The target is a DUF4890 domain-containing protein from Sphingobacteriaceae, possibly a single domain of it.

Target sequence: MKRSFFLAGLLFMLSITMVSAQQKKAVFLHKQETMDAIGLDPEQQTKITALTKKSFADINKIRKDTELSDSEKKSKISKVYKKRQQDYEATLTADQLKKYNELKEAAKNQ

Its site combines a lysine-rich helical surface with a loop near the amino terminus. The binder is an antibody Fv.

Starting sequence: VH: QVQLQQPGAELVQPGTSVRLSCKASGYTFTDHDMHWVKQRPGQGLEWIGEIDPGDDDTNYNEKFKTKATLTVDKSSSTAYMQLSSLTSEDSAVYYCTRWELDTASYIYWGQGTLVTVSA VL: DIQMTQSPASLSASVGETVTITCRASGNILKKLAWYQQKQGKSPQLLVYNAANLADGVPSRFSGSESGTQYSLKINSLQPEDFGSYYCQHTLFSPFTFGSGTKLELK

Here is the predicted structure of the unmutated complex.
């Protein structure tokens, strides 16, 4: 009982310290470090990478479109990000989504 | 490792043109837009324009639209900027820098070319 | 086109002080704002992207924040290597205009 309490207390302290020391302000689902931490399988990693690449390509095309007003560009770019987030979450399991959201909240407190 | 190599200096005469080079290595040249930035001595940064090396599509700051022409040579992974009708106002450091889509920013910069337009 | 109004133009401070530099965008830029540091004779270096995200290798004493169209770079506990020039840039769509810069000098 004393051994288990000290070990659990020490692990908790080390875990908090290590997480705080290693957390960056930004957590991106398309980064390998995040995919590993959440436990994405190879098929999920491939899909997240493809969704990310498509979103950046779509945004780059919108930002360069001389036929669009600044307001139209802003609206279309916002919709690309919103759609990407929906597609990300559809790729994650409920447990993976929970881990992802926890990582994002931990990064905000840095 | 990503590198953008620029010549250190160009001494040129007023009324002439100069072509500045930016040789890219360490990545697939056609995967990233190349941007150009001007800085006069002791002054701030000015965005000149961008080129997509995949299809040669360009966008220019209106201020530079008749001054600068952006091109690429895909076979040598080199971006070029030609400055025309040079005046003393064109004396500056000119940077090439790679556009980072995922951060919407510049991480990799050339060392800059100092252009001096001497009377 | 979106204009960036950066202030102050220059700032004198001592090592250990906390300073804040601001940029105001003339319109909503969806937090697409970068901060760069430039030391004398060197290329600019990215500090912050997307308003608040620290670039890799940037010390945690730097932080970015936003409120509406106002964006701030805060430097806690200035170090000798932090003196130099700072620029904001909006990065939503072209033209990608820079702020006029802030020269941070040792008092």
């Amino acid at each position: 009982m004393k051994r288990s309490f000290f070990l659990a207390g020490l692990l908790f302290m080390l875990s908090i310290t290590m997480v705080s020391a290693q957390q960056k302000k930004a957590v991106f689902l398309h980064k390998q470090e995040t995919m590993d931490a959440i436990g994405l399988d190879p098929e999920q990693q491939t899909k997240i990478t493809a969704l990310t690449k498509k979103s950046f390509a779509d945004i780059n095309k919108i930002r360069k479109d001389t036929e669009l007003s600044d307001s139209e560009k802003k609206s279309k770019i916002s919709k690309v990000y919103k759609k990407r987030q929906q597609d990300y979450e559809a790729t994650l399991t409920a447990d993976q989504l929970k881990k992802y959201n926890e990582l994002k909240e931990a990064a905000k407190n840095q | 490792q990503v590198q953008l190599q620029q010549p250190g200096a160009e001494l040129v005469q007023p009324g002439t043109s100069v072509r500045l080079s930016c040789k890219a290595s360490g990545y697939t040249f056609t995967d990233h837009d190349m941007h150009w930035v001007k800085q006069r001595p002791g002054q701030g940064l000015e965005w000149i324009g961008e080129i997509d090396p995949g299809d040669d599509d360009t966008n220019y700051n209106e201020k530079f639209k008749t001054k600068a022409t952006l091109t690429v040579d895909k076979s040598s992974s080199t971006a070029y900027m030609q400055l025309s009708s040079l005046t003393s106002e064109d004396s500056a450091v000119y940077y090439c820098t790679r556009w980072e889509l995922d951060t919407a920013s510049y991480i990799y910069w050339g060392q800059g070319t100092l252009v001096t337009v001497s009377a | 086109d979106i204009q960036m109004t950066q202030s102050p133009a220059s700032l004198s401070a001592s090592v250990g002080e906390t300073v804040t530099i601001t940029c105001r965008a003339s319109g909503n830029i969806l937090k697409k704002l970068a901060w760069y540091q430039q030391k004398q004779g060197k290329s600019p270096q990215l500090l912050v992207y997307n308003a608040a995200n620290l670039a890799d290798g940037v010390p945690s004493r730097f932080s970015g924040s936003e409120s509406g169209t106002q964006y701030s770079l805060k430097i806690n506990s200035l170090q000798p290597e932090d003196f130099g020039s700072y620029y904001c840039q909006h990065t939503l769509f072209s033209p990608f205009t820079f702020g006029s810069g802030t020269k941070l000098e040792l008092k």

Heavy and light chain residues carry the prefixes H: and L:, numbered sequentially along each chain, while target residues have no prefix. Every structure and outcome here is a computed prediction, not a laboratory measurement.

Initially, heavy chain carboxylates pair with Arg63 and Lys64, and CDR-H3 rests on Phe56. The light chain covers Arg63, Asp70, Lys73, Lys74, Ile77 and Tyr81, and reaches Ala26 and Phe28 in the loop. Each mutant is compared with the parent sequence, meaning the best design so far.

## Mutant 1: CDR-H1, H2 and L3

With H:aspartate 33 to glutamine, H:aspartate 52 to glycine and L:leucine 92 to phenylalanine, predicted binding falls. In the parent, H:Asp33 bonds to Asn60, Arg63 and Lys64, H:Asp52 pairs with Lys64, and L:Leu92 lies against Lys74 and Ile77. The mutant has no reliable pose, plausibly through lost charge complementarity or crowding by the new ring.

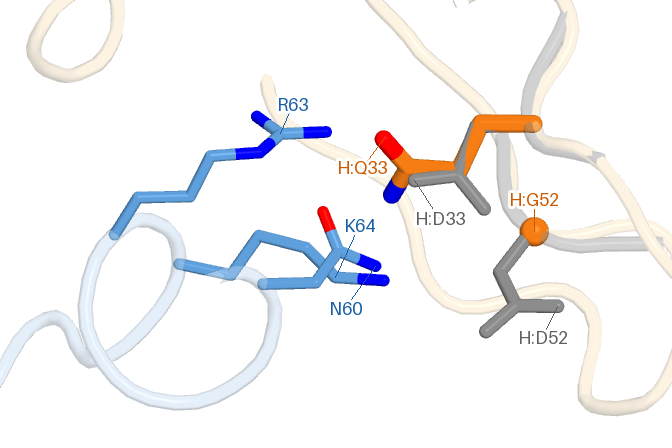
H:Asp33 to glutamine and H:Asp52 to glycine, overlaid on the parent pose near Asn60, Arg63 and Lys64 (old side chains gray, new orange, target blue). In every panel, a dashed line is a polar contact in that particular model; the text counts only contacts that most of the models share.

## Mutant 2: CDR-H3, L2 and L3

The mutant combining H:leucine 101 to aspartate, L:alanine 52 to lysine and L:phenylalanine 93 to leucine ranks above the parent in predicted binding. H:Asp101 keeps the Phe56 contact, L:Lys52 finds no steady partner, and L:Leu93 adds Lys74 to the ring's contacts with Arg63, Asp70 and Lys73. The pose shifts, breaking the bridge from H:Asp33 to Arg63. Added acidity may suit this basic site, but no replacement can be credited alone. All three are carried forward.

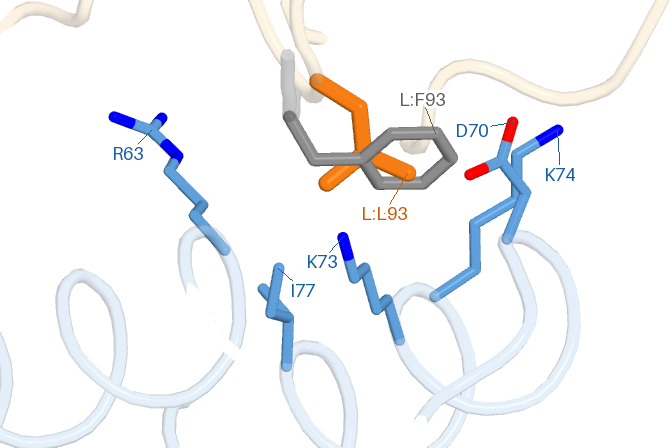
L:Phe93 to leucine, with Arg63, Asp70, Lys73 and Lys74.

## Mutant 3: CDR-H3 and L2

Introducing H:aspartate 101 to asparagine, H:alanine 104 to glycine and L:asparagine 53 to tyrosine decreases predicted affinity. Contacts with Phe56 and Ala26 persist, and H:104 still has no steady partner. Lost charge or a more flexible CDR-H3 could be responsible, but the contacts do not say.

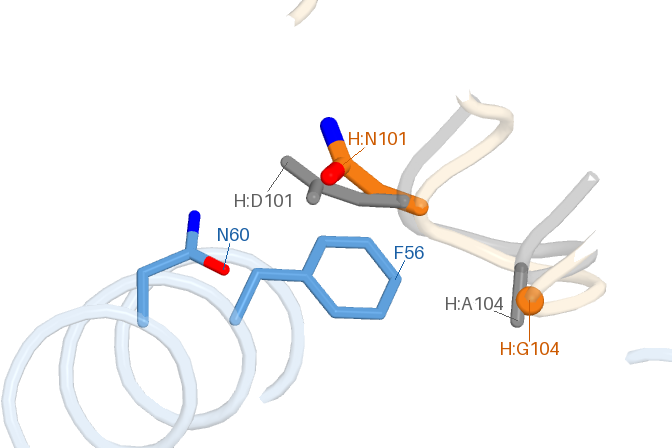
H:Asp101 to asparagine and H:Ala104 to glycine, with Phe56 and Asn60.

## Mutant 4: CDR-H3, L2 and L3

With H:aspartate 101 to threonine, L:asparagine 53 to aspartate and L:phenylalanine 96 to leucine, modelled binding drops. Phe56 and Ala26 remain covered, but L:Leu96 only grazes Arg63, where the ring sat. Poorer cover of the arginine may contribute, although H:Asp33 regains its bridge to it.

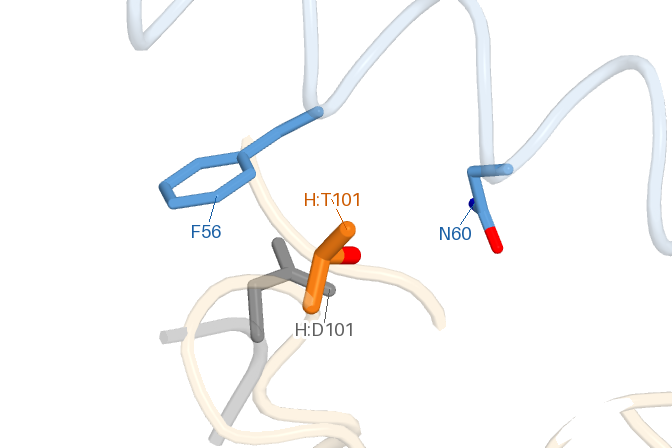
H:Asp101 to threonine, with Phe56 and Asn60.

## Mutant 5: CDR-H1, H3 and L3

Carrying H:histidine 32 to tyrosine, H:tryptophan 99 to phenylalanine and L:leucine 93 to phenylalanine, this mutant ranks about level in predicted binding and is not retained. The heavy chain positions contribute little contact before or after. L:Phe93 meets the same residues as leucine, suggesting that either serves.

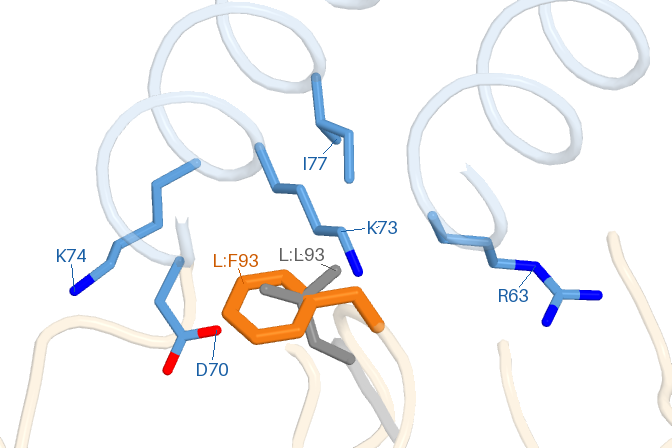
L:Leu93 to phenylalanine, with Arg63, Asp70, Lys73 and Lys74.

## Mutant 6: CDR-L1

Introducing L:asparagine 28 to phenylalanine leaves predicted affinity essentially unchanged, and the parent stays. The hydrogen bond to Lys74 survives a shift in pose, presumably because it uses the binder's backbone.

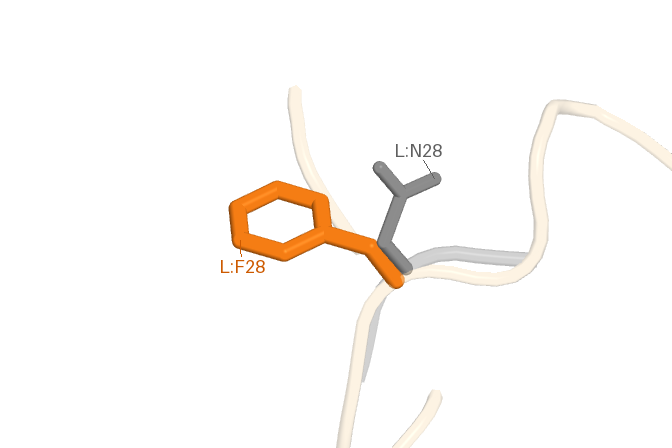
L:Asn28 to phenylalanine, with no target residue close enough to draw.

## Mutant 7: CDR-H3, L1 and L3

With H:aspartate 101 to tyrosine, L:lysine 32 to glutamine and L:phenylalanine 96 to tyrosine, predicted binding falls sharply. The parent residues engage Phe56, Tyr81 and Arg63, respectively, with L:Lys32 both lying against and hydrogen bonding to Tyr81. No dependable pose emerges to show which change matters.

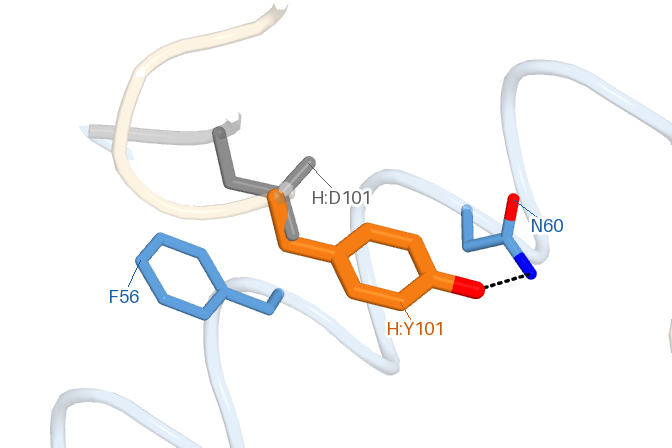
H:Asp101 to tyrosine, with Phe56 and Asn60.

## Mutant 8: CDR-L1 and L2

The combination of L:asparagine 28 to glutamine, L:asparagine 50 to arginine and L:aspartate 56 to glutamine ranks far lower in predicted binding. Its placement is uncertain. Since L:28 tolerates phenylalanine, likelier causes are removing the salt bridge from L:Asp56 to Lys25 and adding a cation near Phe28 in this basic loop.

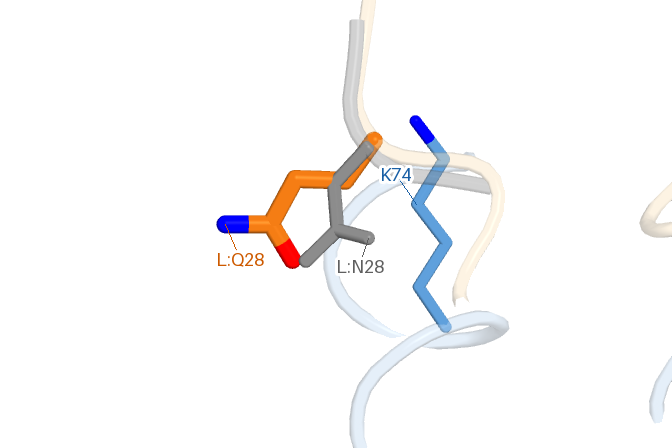
L:Asn28 to glutamine, overlaid on the parent pose beside Lys74.

## Mutant 9: CDR-L3

Introducing L:phenylalanine 96 to tyrosine alone leaves modelled affinity about the same, and it is not kept. As the pose shifts, contact with Arg63 loosens while H:Asp101 gains a hydrogen bond to Asn60, perhaps compensating. This tyrosine alone therefore cannot explain mutant 7.

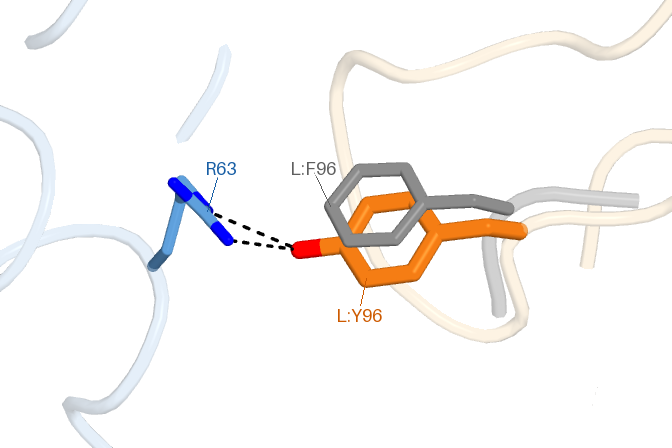
L:Phe96 to tyrosine, with Arg63.

## Mutant 10: CDR-L3

With L:leucine 93 to valine, predicted binding drops steeply. Leucine spans Arg63, Asp70, Lys73 and Lys74, whereas valine yields no credible pose. The shorter, beta-branched side chain probably cannot fill the space that leucine or phenylalanine occupies.

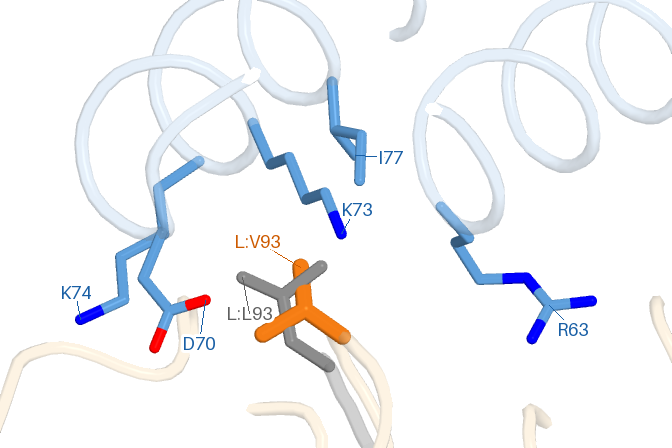
L:Leu93 to valine, with Arg63, Asp70, Lys73 and Lys74.

## Mutant 11: CDR-L2 and L3

Pairing L:asparagine 53 to phenylalanine with L:leucine 93 to tyrosine ranks far above the parent in predicted binding. L:Phe53 extends contact from Ala26 to Lys24 and Lys25, while L:Tyr93 holds Arg63, Asp70 and Lys73 but releases Lys74. In the shifted pose, H:Asp102 moves from Phe56 to Phe28, and H:Asp33 regains Arg63 as H:Asp52 loses Lys64. The rings plausibly suit the aliphatic stems of these long basic residues, though their contributions cannot be separated. Both enter the parent sequence.

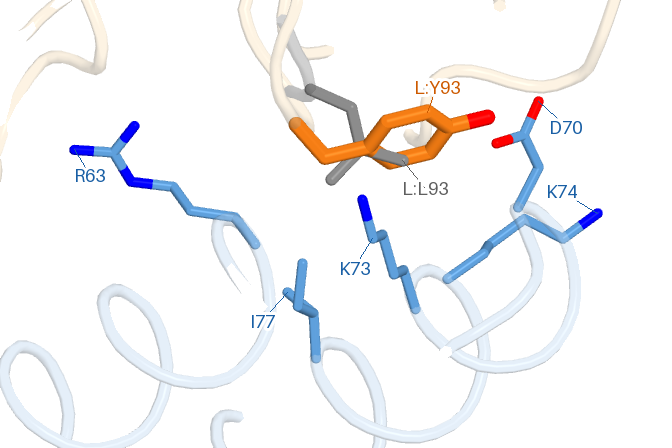
L:Leu93 to tyrosine, with Arg63, Asp70, Lys73 and Lys74.

## Mutant 12: CDR-H3 and L3

Introducing H:aspartate 101 to serine, H:aspartate 102 to leucine and L:serine 94 to arginine greatly decreases predicted affinity. In the parent, H:Asp101 touches Phe56, H:Asp102 bonds to His30 and Lys31, and L:Ser94 bonds to the Arg63 backbone. The mutant cannot be placed reliably. Removing acids while adding a cation beside Arg63 probably works against the site's charge.

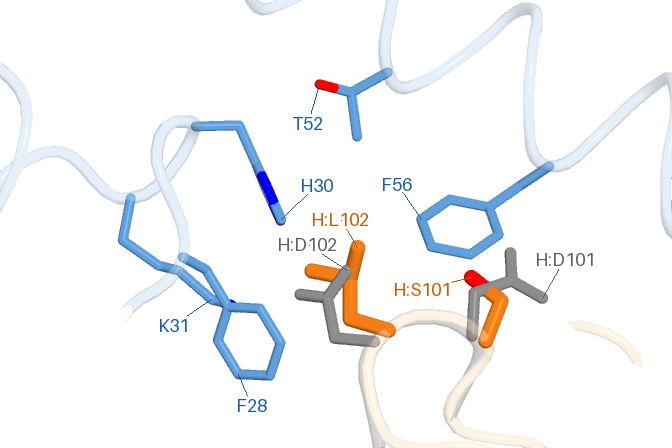
H:Asp101 to serine and H:Asp102 to leucine, overlaid on the parent pose near Phe28, His30, Lys31 and Phe56.

## Mutant 13: CDR-H2, L2 and L3

With H:glutamate 50 to arginine, L:phenylalanine 53 to tryptophan and L:phenylalanine 96 to isoleucine, computed binding falls far below the parent's. Arg63 loses both its salt bridge to H:50 and its cover from L:96. L:Trp53 trades Lys24 for Ala107 and Lys108. Stripping Arg63 of partners and putting a like charge nearby is the likeliest cause.

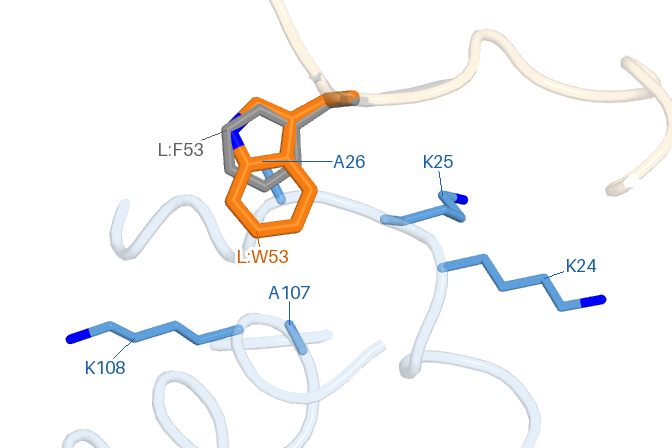
L:Phe53 to tryptophan, with Lys24, Lys25, Ala26, Ala107 and Lys108.

## Mutant 14: CDR-L1, L2 and L3

The mutant with L:leucine 30 to arginine, L:lysine 52 to tyrosine and L:phenylalanine 96 to asparagine ranks lower in predicted binding. L:Arg30 still meets Lys74, now with possible repulsion, and L:Tyr52 gives up the lysine's contact with Lys24. L:Asn96 hydrogen bonds to Arg63 instead of covering it. The pose shifts and H:Asp102 loosens from Phe28 and His30, losses that new hydrogen bonds apparently do not offset.

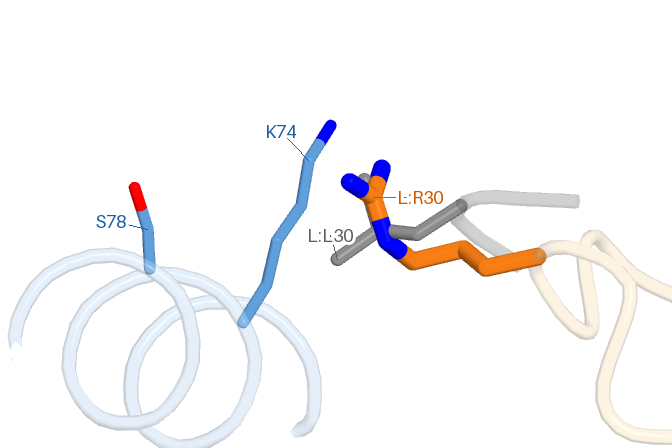
L:Leu30 to arginine, with Lys74 and Ser78.

## Mutant 15: CDR-L1, L2 and framework

Introducing L:asparagine 28 to tyrosine, L:tyrosine 49 to methionine and L:lysine 52 to arginine decreases modelled affinity. L:Tyr28 meets Lys74 more fully, and L:Arg52 leaves Lys24 for the Lys108 backbone. Framework residue L:Tyr49 covers Ala26 and Phe28 and hydrogen bonds to the Ala26 backbone, whereas methionine merely brushes Ala26. A looser hold on the loop may explain the decline.

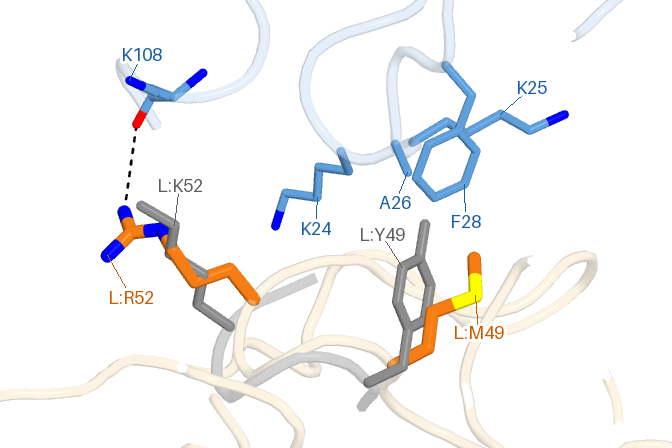
L:Tyr49 to methionine and L:Lys52 to arginine, with Lys24, Ala26, Phe28 and Lys108.

## Mutant 16: CDR-H2, L2 and L3

With H:aspartate 57 to isoleucine, L:phenylalanine 53 to tyrosine and L:tyrosine 93 to phenylalanine, predicted binding declines. Both rings keep their partners, and H:57 loses only a marginal contact with Lys64. Elsewhere, L:Tyr49 loses its bond to Ala26 and H:Asp102 leaves Phe28. The contacts single out no replacement.

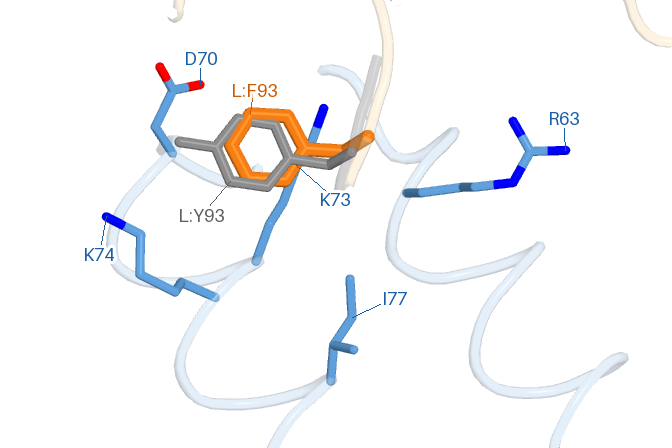
L:Tyr93 to phenylalanine, with Arg63, Asp70 and Lys73.

## Mutant 17: CDR-L3

The single replacement L:serine 94 to asparagine ranks higher in predicted binding and is adopted. Serine bonds only to the Arg63 backbone, whereas asparagine bonds to that residue through both backbone and side chain and also rests against Lys64. Nearby, H:Glu50 gains a salt bridge to Lys64, and L:Tyr93 a hydrogen bond to Asp70. The neutral amide seems to extend the polar network without adding repulsion.

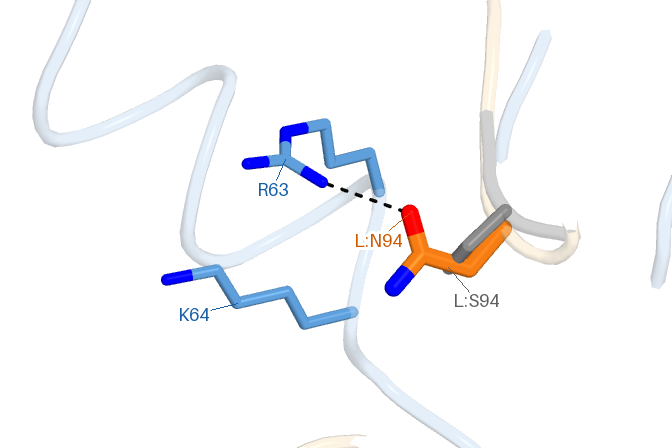
L:Ser94 to asparagine, with Arg63 and Lys64.

## Mutant 18: CDR-H3 and L3

Introducing H:aspartate 101 to glutamine, L:leucine 92 to glutamine and L:phenylalanine 96 to glutamine greatly decreases predicted affinity. H:Gln101 reaches beyond Phe56 and Asn60 to Ile59 and Arg63. However, L:Gln92 gives up close contact with Lys74 and Ile77, L:Gln96 only skims Arg63, and H:Asp102 loosens from the loop. The added polar contacts appear not to make up for lost hydrophobic packing.

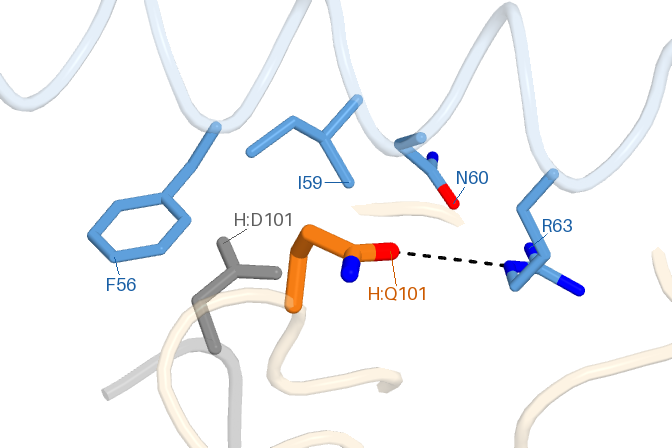
H:Asp101 to glutamine, with Phe56, Ile59, Asn60 and Arg63.

## What the predictions favor

The best design is mutant 17, with a confidently modelled interface and predicted binding far above the starting design's. It carries H:Asp101, L:Lys52, L:Phe53, L:Tyr93 and L:Asn94.

Final sequence: VH: QVQLQQPGAELVQPGTSVRLSCKASGYTFTDHDMHWVKQRPGQGLEWIGEIDPGDDDTNYNEKFKTKATLTVDKSSSTAYMQLSSLTSEDSAVYYCTRWEDDTASYIYWGQGTLVTVSA VL: DIQMTQSPASLSASVGETVTITCRASGNILKKLAWYQQKQGKSPQLLVYNAKFLADGVPSRFSGSESGTQYSLKINSLQPEDFGSYYCQHTLYNPFTFGSGTKLELK

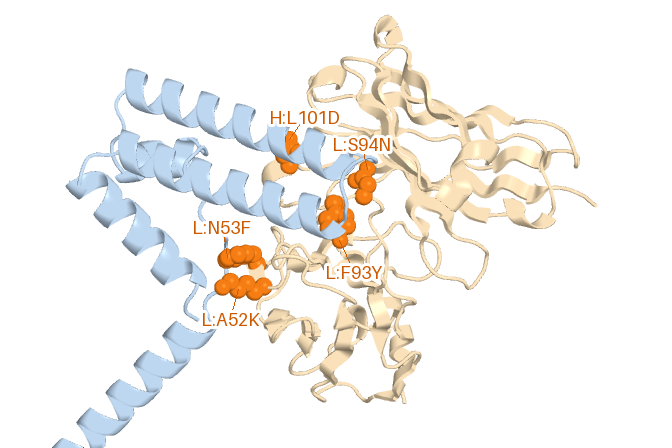
The final complex, with the target pale blue, the binder pale orange and side chains differing from the start as orange spheres.

On the helical surface, the predictions favor surrounding Arg63 and Lys64 with carboxylates at H:33 and H:50, asparagine at L:94 and an aromatic ring at L:96. L:93 needs a large side chain, with tyrosine also able to bond to Asp70. Leucines at L:30 and L:92 cover Lys74 and its neighbors, L:Lys32 holds Tyr81, and H:Asp101 meets Phe56 and Asn60. On the loop, they favor L:Tyr49 and L:Phe53 across Lys24 to Phe28, with H:Asp102 engaging His30 and Lys31.

They disfavor valine at L:93, new arginines facing basic residues, loss of the interface carboxylates, and polar substitutes for the hydrophobic residues of CDR-L3. Only the effects of valine at L:93 and asparagine at L:94 are isolated; the other preferences are inferred largely from contacts and combined replacements.